Scientist: How does a nanobody grip a site where flexible loops mix exposed backbone with oily and charged side chains? The target is SH3 domain-binding glutamic acid-rich-like protein 2.

Its sequence is: MVIRVFIASSSGFVAIKKKQQDVVRFLEANKIEFEEVDITMSEEQRQWMYKNVPPEKKPTQGNPLPPQIFNGDRYCGDYDSFFESKESNTVFSFLGLKPRLASKAEP

The starting nanobody is: EVQLVESGGGLVQPGGSLTLSCAASGFTFSDYHMAWYRQAPGKKRELVAFILKGGLPFYMDSVKGRFTISRDNAKNSVYLQMNSLRAEDTAVYYCAANEPGSDSNSWGQGTLVTVSS

Computed backbone of the complex, before any changes:
């Protein structure tokens, strides 16, 4: 079970890049195992992301903006959901993880 | 040599519409991601919308629901349909081409869009 952060690495995506970095830096600071998935490098991964974001979370126009966060195949949320989870102290639940300081029990 | 030539800019009233076009040459157009950026006076150039080589469009929140990006690989062209224009949309609009995996874009010269009463 690995956290996956879907990103876009193309130059000029400054606003998206900052949001992506905020997610990545949080995961690194909490020593959470994750991988980055770059949708600008793989059409297969782009299509997977689009298909696996819940319909109610898809934009009315176009495709979901990175970052999009998954735990294995389970959708966690986008940047706004991630930010809210930090503000409400529910970020580990948002990620589908148990708090690292409380227990190492299975997910 | 990569060349990108924008056209379709002009003066338009708030609430109006414009279609921008970008004609591309000097590369295999269908292999590239394409984007529209804009730069208002005194501001940094910002991404508006992008469309991946497979035809998947993405929009920044500031234009979502109002702008539509599209591409026509047969004409080596990318378009930006701009509807419900606002004064804050006033900017020079740039077409950009990005080879997948590259940190850099090729840029056009820009086309001015002015939204004013």
């Amino acid at each position: 079970m690995v956290i996956r952060v879907f990103i876009a690495s193309s130059s000029g995506f400054v606003a998206i890049k900052k949001k992506q970095q905020d997610v990545v830096r949080f995961l690194e600071a909490n020593k959470i195992e994750f991988e980055e998935v770059d949708i600008t490098m793989s059409e297969e991964q782009r299509q997977w992301m689009y298909k696996n974001v819940p319909p109610e979370k898809k934009p009315t126009q176009g495709n979901p903006l990175p970052p999009q966060i998954f735990n294995g195949d389970r959708y966690c949320g986008d940047y706004d959901s991630f930010f809210e989870s930090k503000e409400s102290n529910t970020v580990f639940s948002f990620l589908g993880l148990k708090p690292r300081l409380a227990s190492k029990a299975e997910p | 040599e990569v060349q990108l030539v924008e056209s379709g800019g002009g003066l338009v009233q708030p609430g109006g519409s414009l279609t921008l076009s970008c004609a591309a040459s000097g590369f295999t157009f269908s292999d590239y991601h394409m984007a529209w950026y804009r730069q208002a006076p005194g501001k940094k150039r910002e991404l508006v919308a992008f469309i991946l080589k497979g035809g998947l469009p993405f929009y920044m929140d500031s234009v979502k629901g109002r702008f539509t990006i599209s591409r026509d690989n047969a004409k080596n062209s990318v378009y930006l349909q701009m509807n419900s224009l606002r004064a804050e949309d006033t900017a020079v609009y740039y077409c950009a081409a990005n080879e997948p995996g590259s940190d850099s874009n090729s840029w056009g010269q820009g086309t001015l869009v002015t939204v004013s009463s």

Colleague: It has to cover nonpolar surface while leaving polar groups with partners or access to water. Every structure and binding outcome here is computed, and none is measured. Numbering runs sequentially along each chain, with no antibody scheme, and each mutant is compared with the parent sequence, the best design so far.

Scientist: What does aspartate in place of Leu52, in the binder's CDR2 loop, do?

Colleague: It is predicted to impair binding. Leu52 rests against target Arg46, and the mutant has no reliable pose. An acid near arginine sounds attractive, but stripping water from its charge may cost too much.

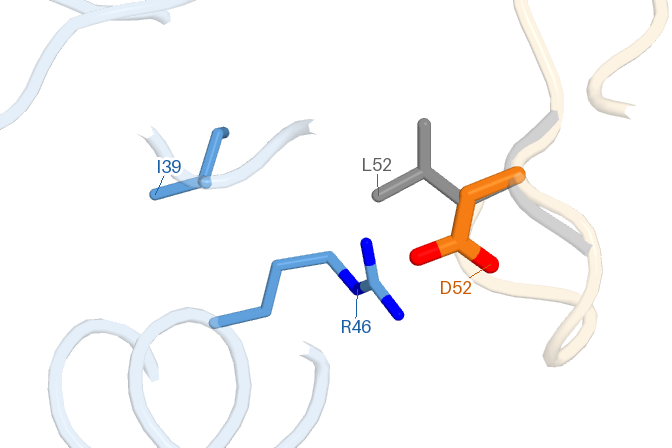
Aspartate in place of Leu52 is overlaid on the parent's pose near target Ile39 and Arg46, with the old side chain gray, the new one orange and target residues blue. Throughout, dashed lines are the polar contacts of just the one model drawn; the discussion ignores those that don't recur across predictions.

Scientist: And tyrosine in place of Asp103, in CDR3?

Colleague: Predicted affinity falls. The backbone of Asp103 hydrogen-bonds to target Ser11. A bulky ring might disturb that arrangement, though the mutant's placement is too uncertain to tell.

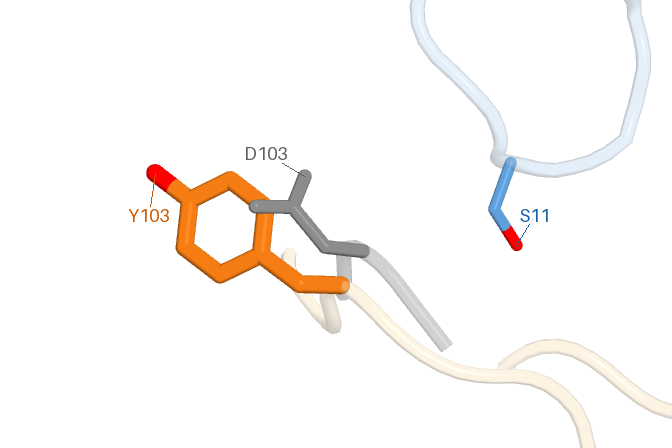
Tyrosine in place of Asp103 is overlaid on the parent's pose near target Ser11.

Scientist: What about phenylalanine in place of Tyr59, in CDR2?

Colleague: Predicted binding is about the same, so tyrosine stays. Both rings lie against target Gln61 and Gly62, suggesting that the hydroxyl adds little.

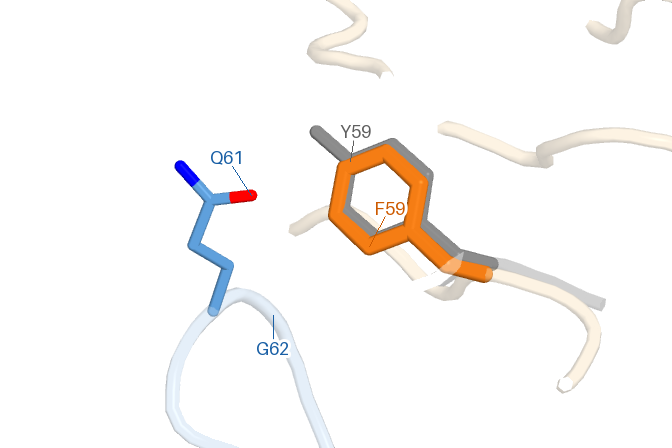
Phenylalanine in place of Tyr59 appears with target Gln61 and Gly62.

Scientist: Glutamine in place of Ser102, in CDR3?

Colleague: The calculation has no real preference, and serine stays. Serine grazes target Ser11 and glutamine grazes target Gly12, so neither seems to contribute much.

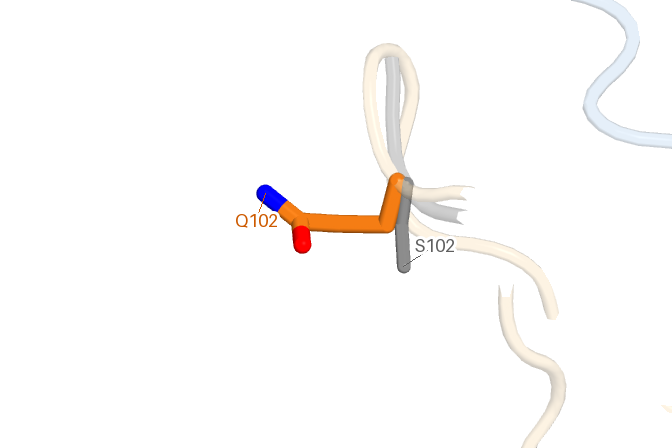
Glutamine in place of Ser102 appears with the parent overlaid on the mutant's pose.

Scientist: How does methionine in place of Tyr59 fare?

Colleague: It is strongly favored by the calculation, and this mutant becomes the parent sequence. Methionine keeps the contact with target Gln61 but leaves Gly62, which binder Pro57 now touches. Binder Thr68 also settles against Gln61.

However, the backbones of binder Gly65 and Phe67 lose their hydrogen bonds to Gln61, binder Asn98 loses its bond to target Ser10, and binder Asp61 approaches the like charge of target Asp80. A flexible side chain may let the interface resettle, but these contacts don't explain so large a gain.

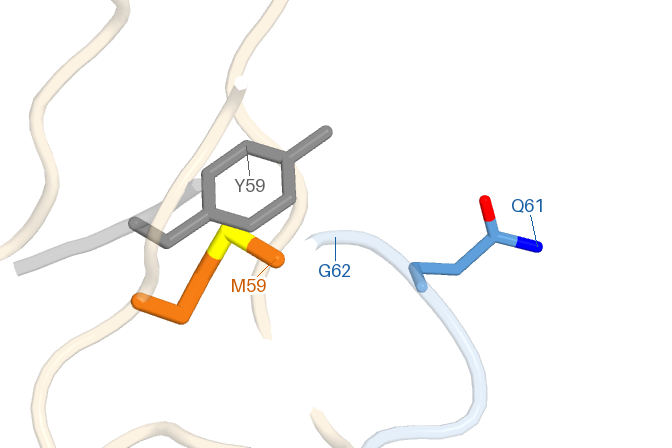
Methionine in place of Tyr59 appears with target Gln61 and Gly62.

Scientist: And methionine in place of Ala35, in CDR1?

Colleague: That is a large predicted loss. Ala35 sits against target Phe13, and the mutant cannot be placed reliably. There is probably no room for the longer side chain.

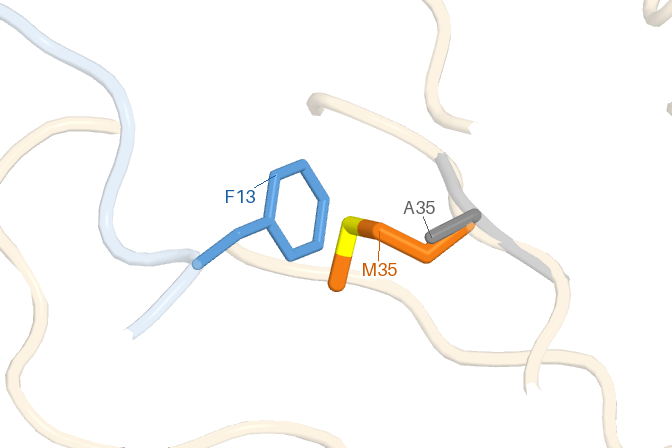
Methionine in place of Ala35 is overlaid on the parent's pose near target Phe13.

Scientist: What happens with leucine in place of Asn105, in CDR3?

Colleague: Predicted affinity rises, and leucine joins Met59 in the parent sequence. Asparagine only brushes target Phe13, whereas leucine nestles against both Gly12 and Phe13, plausibly shielding more nonpolar surface from water.

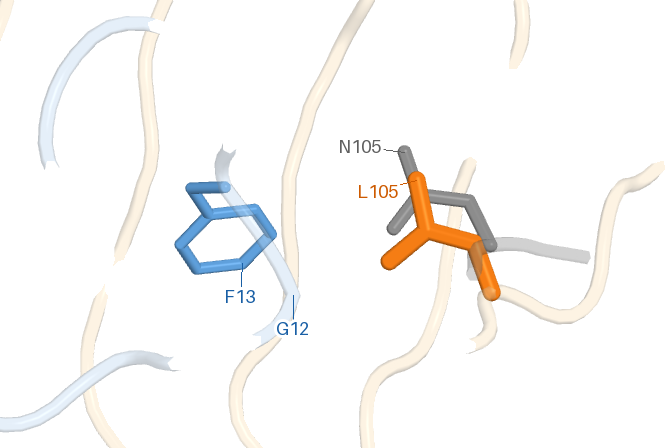
Leucine in place of Asn105 appears with target Gly12 and Phe13.

Scientist: Glutamate in place of Leu56, in CDR2?

Colleague: The mutant is predicted to bind far more weakly. Leucine leans on target Arg46. Glutamate keeps that contact and adds a salt bridge, while binder Leu52 gains contact with target Thr40. But the new charge also lies near target Glu43, and repulsion plus the cost of shedding water may outweigh the bridge.

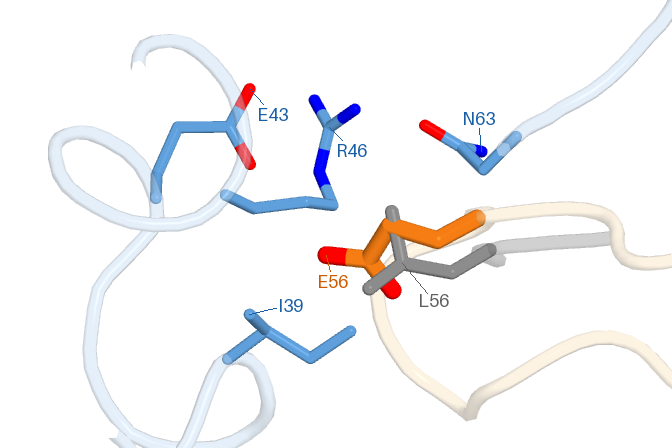
Glutamate in place of Leu56 appears with target Ile39, Glu43, Arg46 and Asn63.

Scientist: What about leucine in place of Asn98, in CDR3?

Colleague: It is strongly disfavored by the calculation. In this parent sequence, Asn98 touches target Phe13 and hydrogen-bonds to the backbone of Gly12. Leucine's side chain cannot make that bond, which may be why no dependable pose emerges.

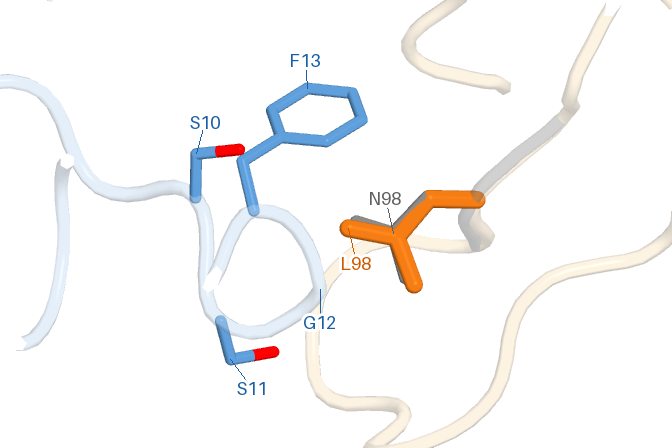
Leucine in place of Asn98 is overlaid on the parent's pose near target Ser10 through Phe13.

Scientist: And arginine in place of Leu52?

Colleague: Predicted affinity falls steeply. Leu52 now only skims target Ala8 and Thr40, yet the mutant has no trustworthy pose. With aspartate also disfavored, this position seems to tolerate charge of either sign poorly.

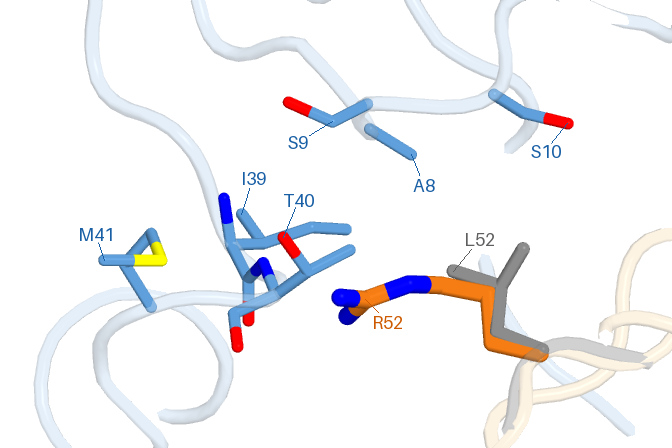
Arginine in place of Leu52 is overlaid on the parent's pose near target Ala8 through Ser10 and Ile39 through Met41.

Scientist: What does lysine in place of Asp103 do?

Colleague: It is predicted to impair binding severely. Asp103 now forms a salt bridge with target Lys17, whereas lysine carries the same charge as that partner and merely grazes target Gly12. Together with the tyrosine mutant, this suggests that a small acid suits the position.

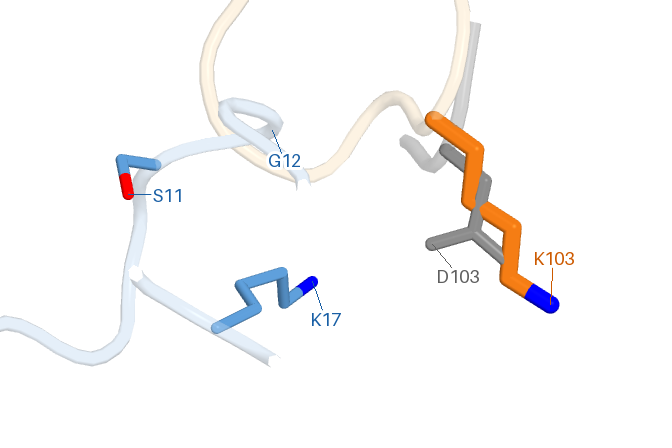
Lysine in place of Asp103 appears with target Ser11, Gly12 and Lys17.

Scientist: How about valine in place of Leu56?

Colleague: The predicted loss is large. Valine still meets target Arg46 and adds Asn63, so the contacts offer no clear explanation. Given the glutamate result, the position may need both leucine's shape and its lack of charge.

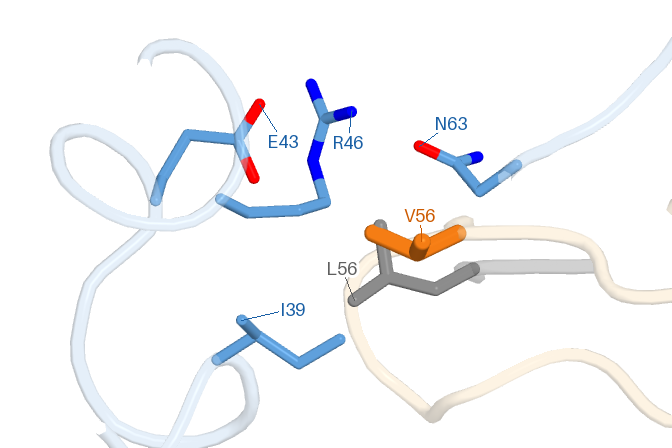
Valine in place of Leu56 appears with target Ile39, Glu43, Arg46 and Asn63.

Scientist: Isoleucine in place of Phe50, in CDR2?

Colleague: This mutant is predicted to bind much more weakly. The ring spans target Phe13, Ile16 and Leu65, while isoleucine reaches only the first two. Binder Met59 and Met60 also lose touch with target Gln61 and Ile16, respectively. Binder Leu56 picks up target Ile39, and binder Asp61 is no longer close to target Asp80, but apparently neither compensates.

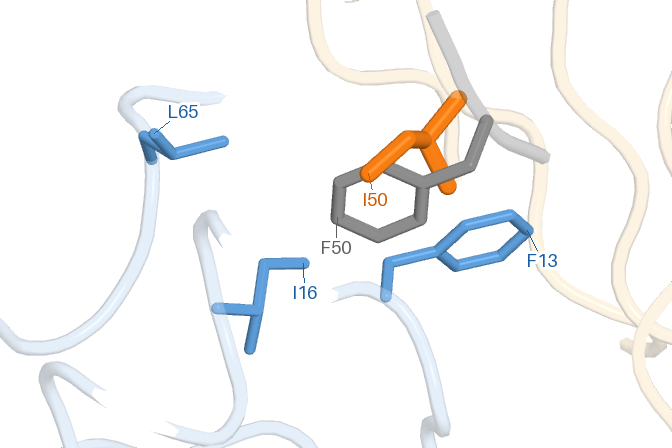
Isoleucine in place of Phe50 appears with target Phe13, Ile16 and Leu65.

Scientist: And threonine in place of Leu105?

Colleague: Predicted affinity falls sharply. Leucine covers target Gly12 and Phe13, while threonine makes no lasting contact. Like asparagine, it is probably too polar for the patch, and it is shorter too.

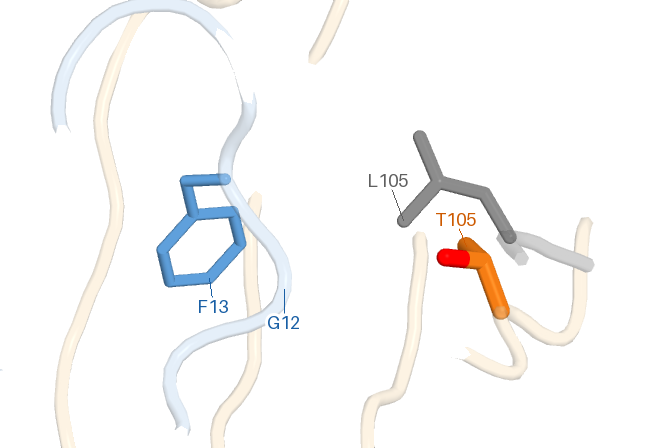
Threonine in place of Leu105 appears with target Gly12 and Phe13.

Scientist: What about isoleucine in place of Gly101, in CDR3?

Colleague: The change is heavily disfavored by the calculation. Glycine lightly touches target Ser11, and isoleucine finds no consistent partner. That small difference explains little, but the loop may need a backbone shape that glycine adopts more easily.

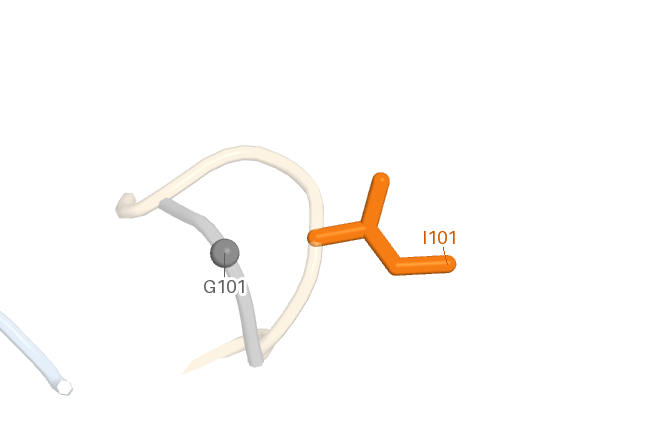
Isoleucine in place of Gly101 appears with the parent overlaid on the mutant's pose.

Scientist: What happens with asparagine in place of His33, in CDR1?

Colleague: The mutant is predicted to bind more tightly, and the change is kept. Histidine lies against target Ser10 and Phe13. Asparagine preserves the Phe13 contact and hydrogen-bonds to the backbone of Ser10, a likely source of the gain.

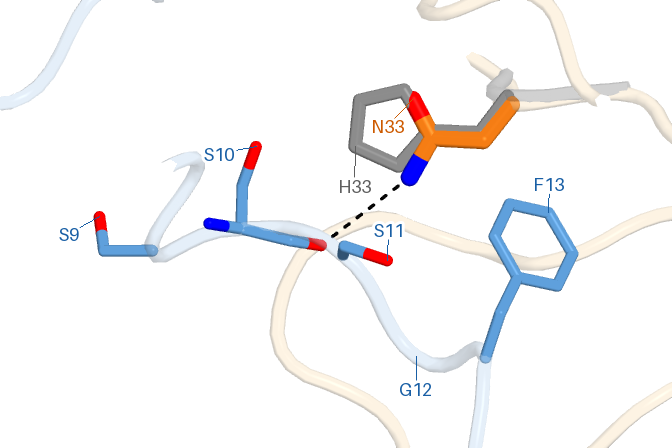
Asparagine in place of His33 appears with target Ser9 through Phe13.

Scientist: Which design comes out best overall?

Colleague: The one carrying Asn33, Met59 and Leu105. It is predicted to bind far more tightly than the starting nanobody, and its interface is modelled with confidence.

Its sequence is: EVQLVESGGGLVQPGGSLTLSCAASGFTFSDYNMAWYRQAPGKKRELVAFILKGGLPFMMDSVKGRFTISRDNAKNSVYLQMNSLRAEDTAVYYCAANEPGSDSLSWGQGTLVTVSS

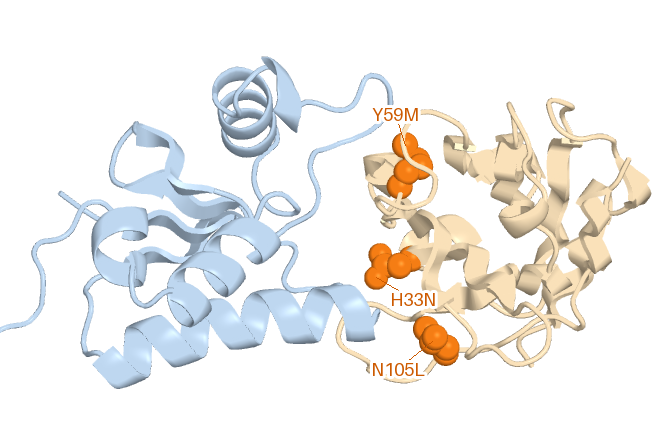
The whole complex shows the target in pale blue and the binder in pale orange, with side chains that differ from the start as orange spheres.

Scientist: So what does this target want from a binder?

Colleague: The predictions favor a fitted nonpolar cradle around target Phe13, with a small side chain at binder position 35, an aromatic ring at 50 and leucine at 105. Beside it they favor precise polar partners: binder Asn33, Gly101 and Asn98 bond to the target backbone at Ser10 and Gly12, and binder Asp103 pairs with target Lys17.

In CDR2, they favor Leu56 against target Arg46, and flexible Met59 over a ring against target Gln61. Binder Pro57 and Phe58 also hold the target loop around Asn63, though no mutant tests them.

The calculations argue against charge at binder positions 52 and 56, bulk at 35 and 101, shorter side chains at 50, 56 and 105, and giving up the polar partners at 98 and 103.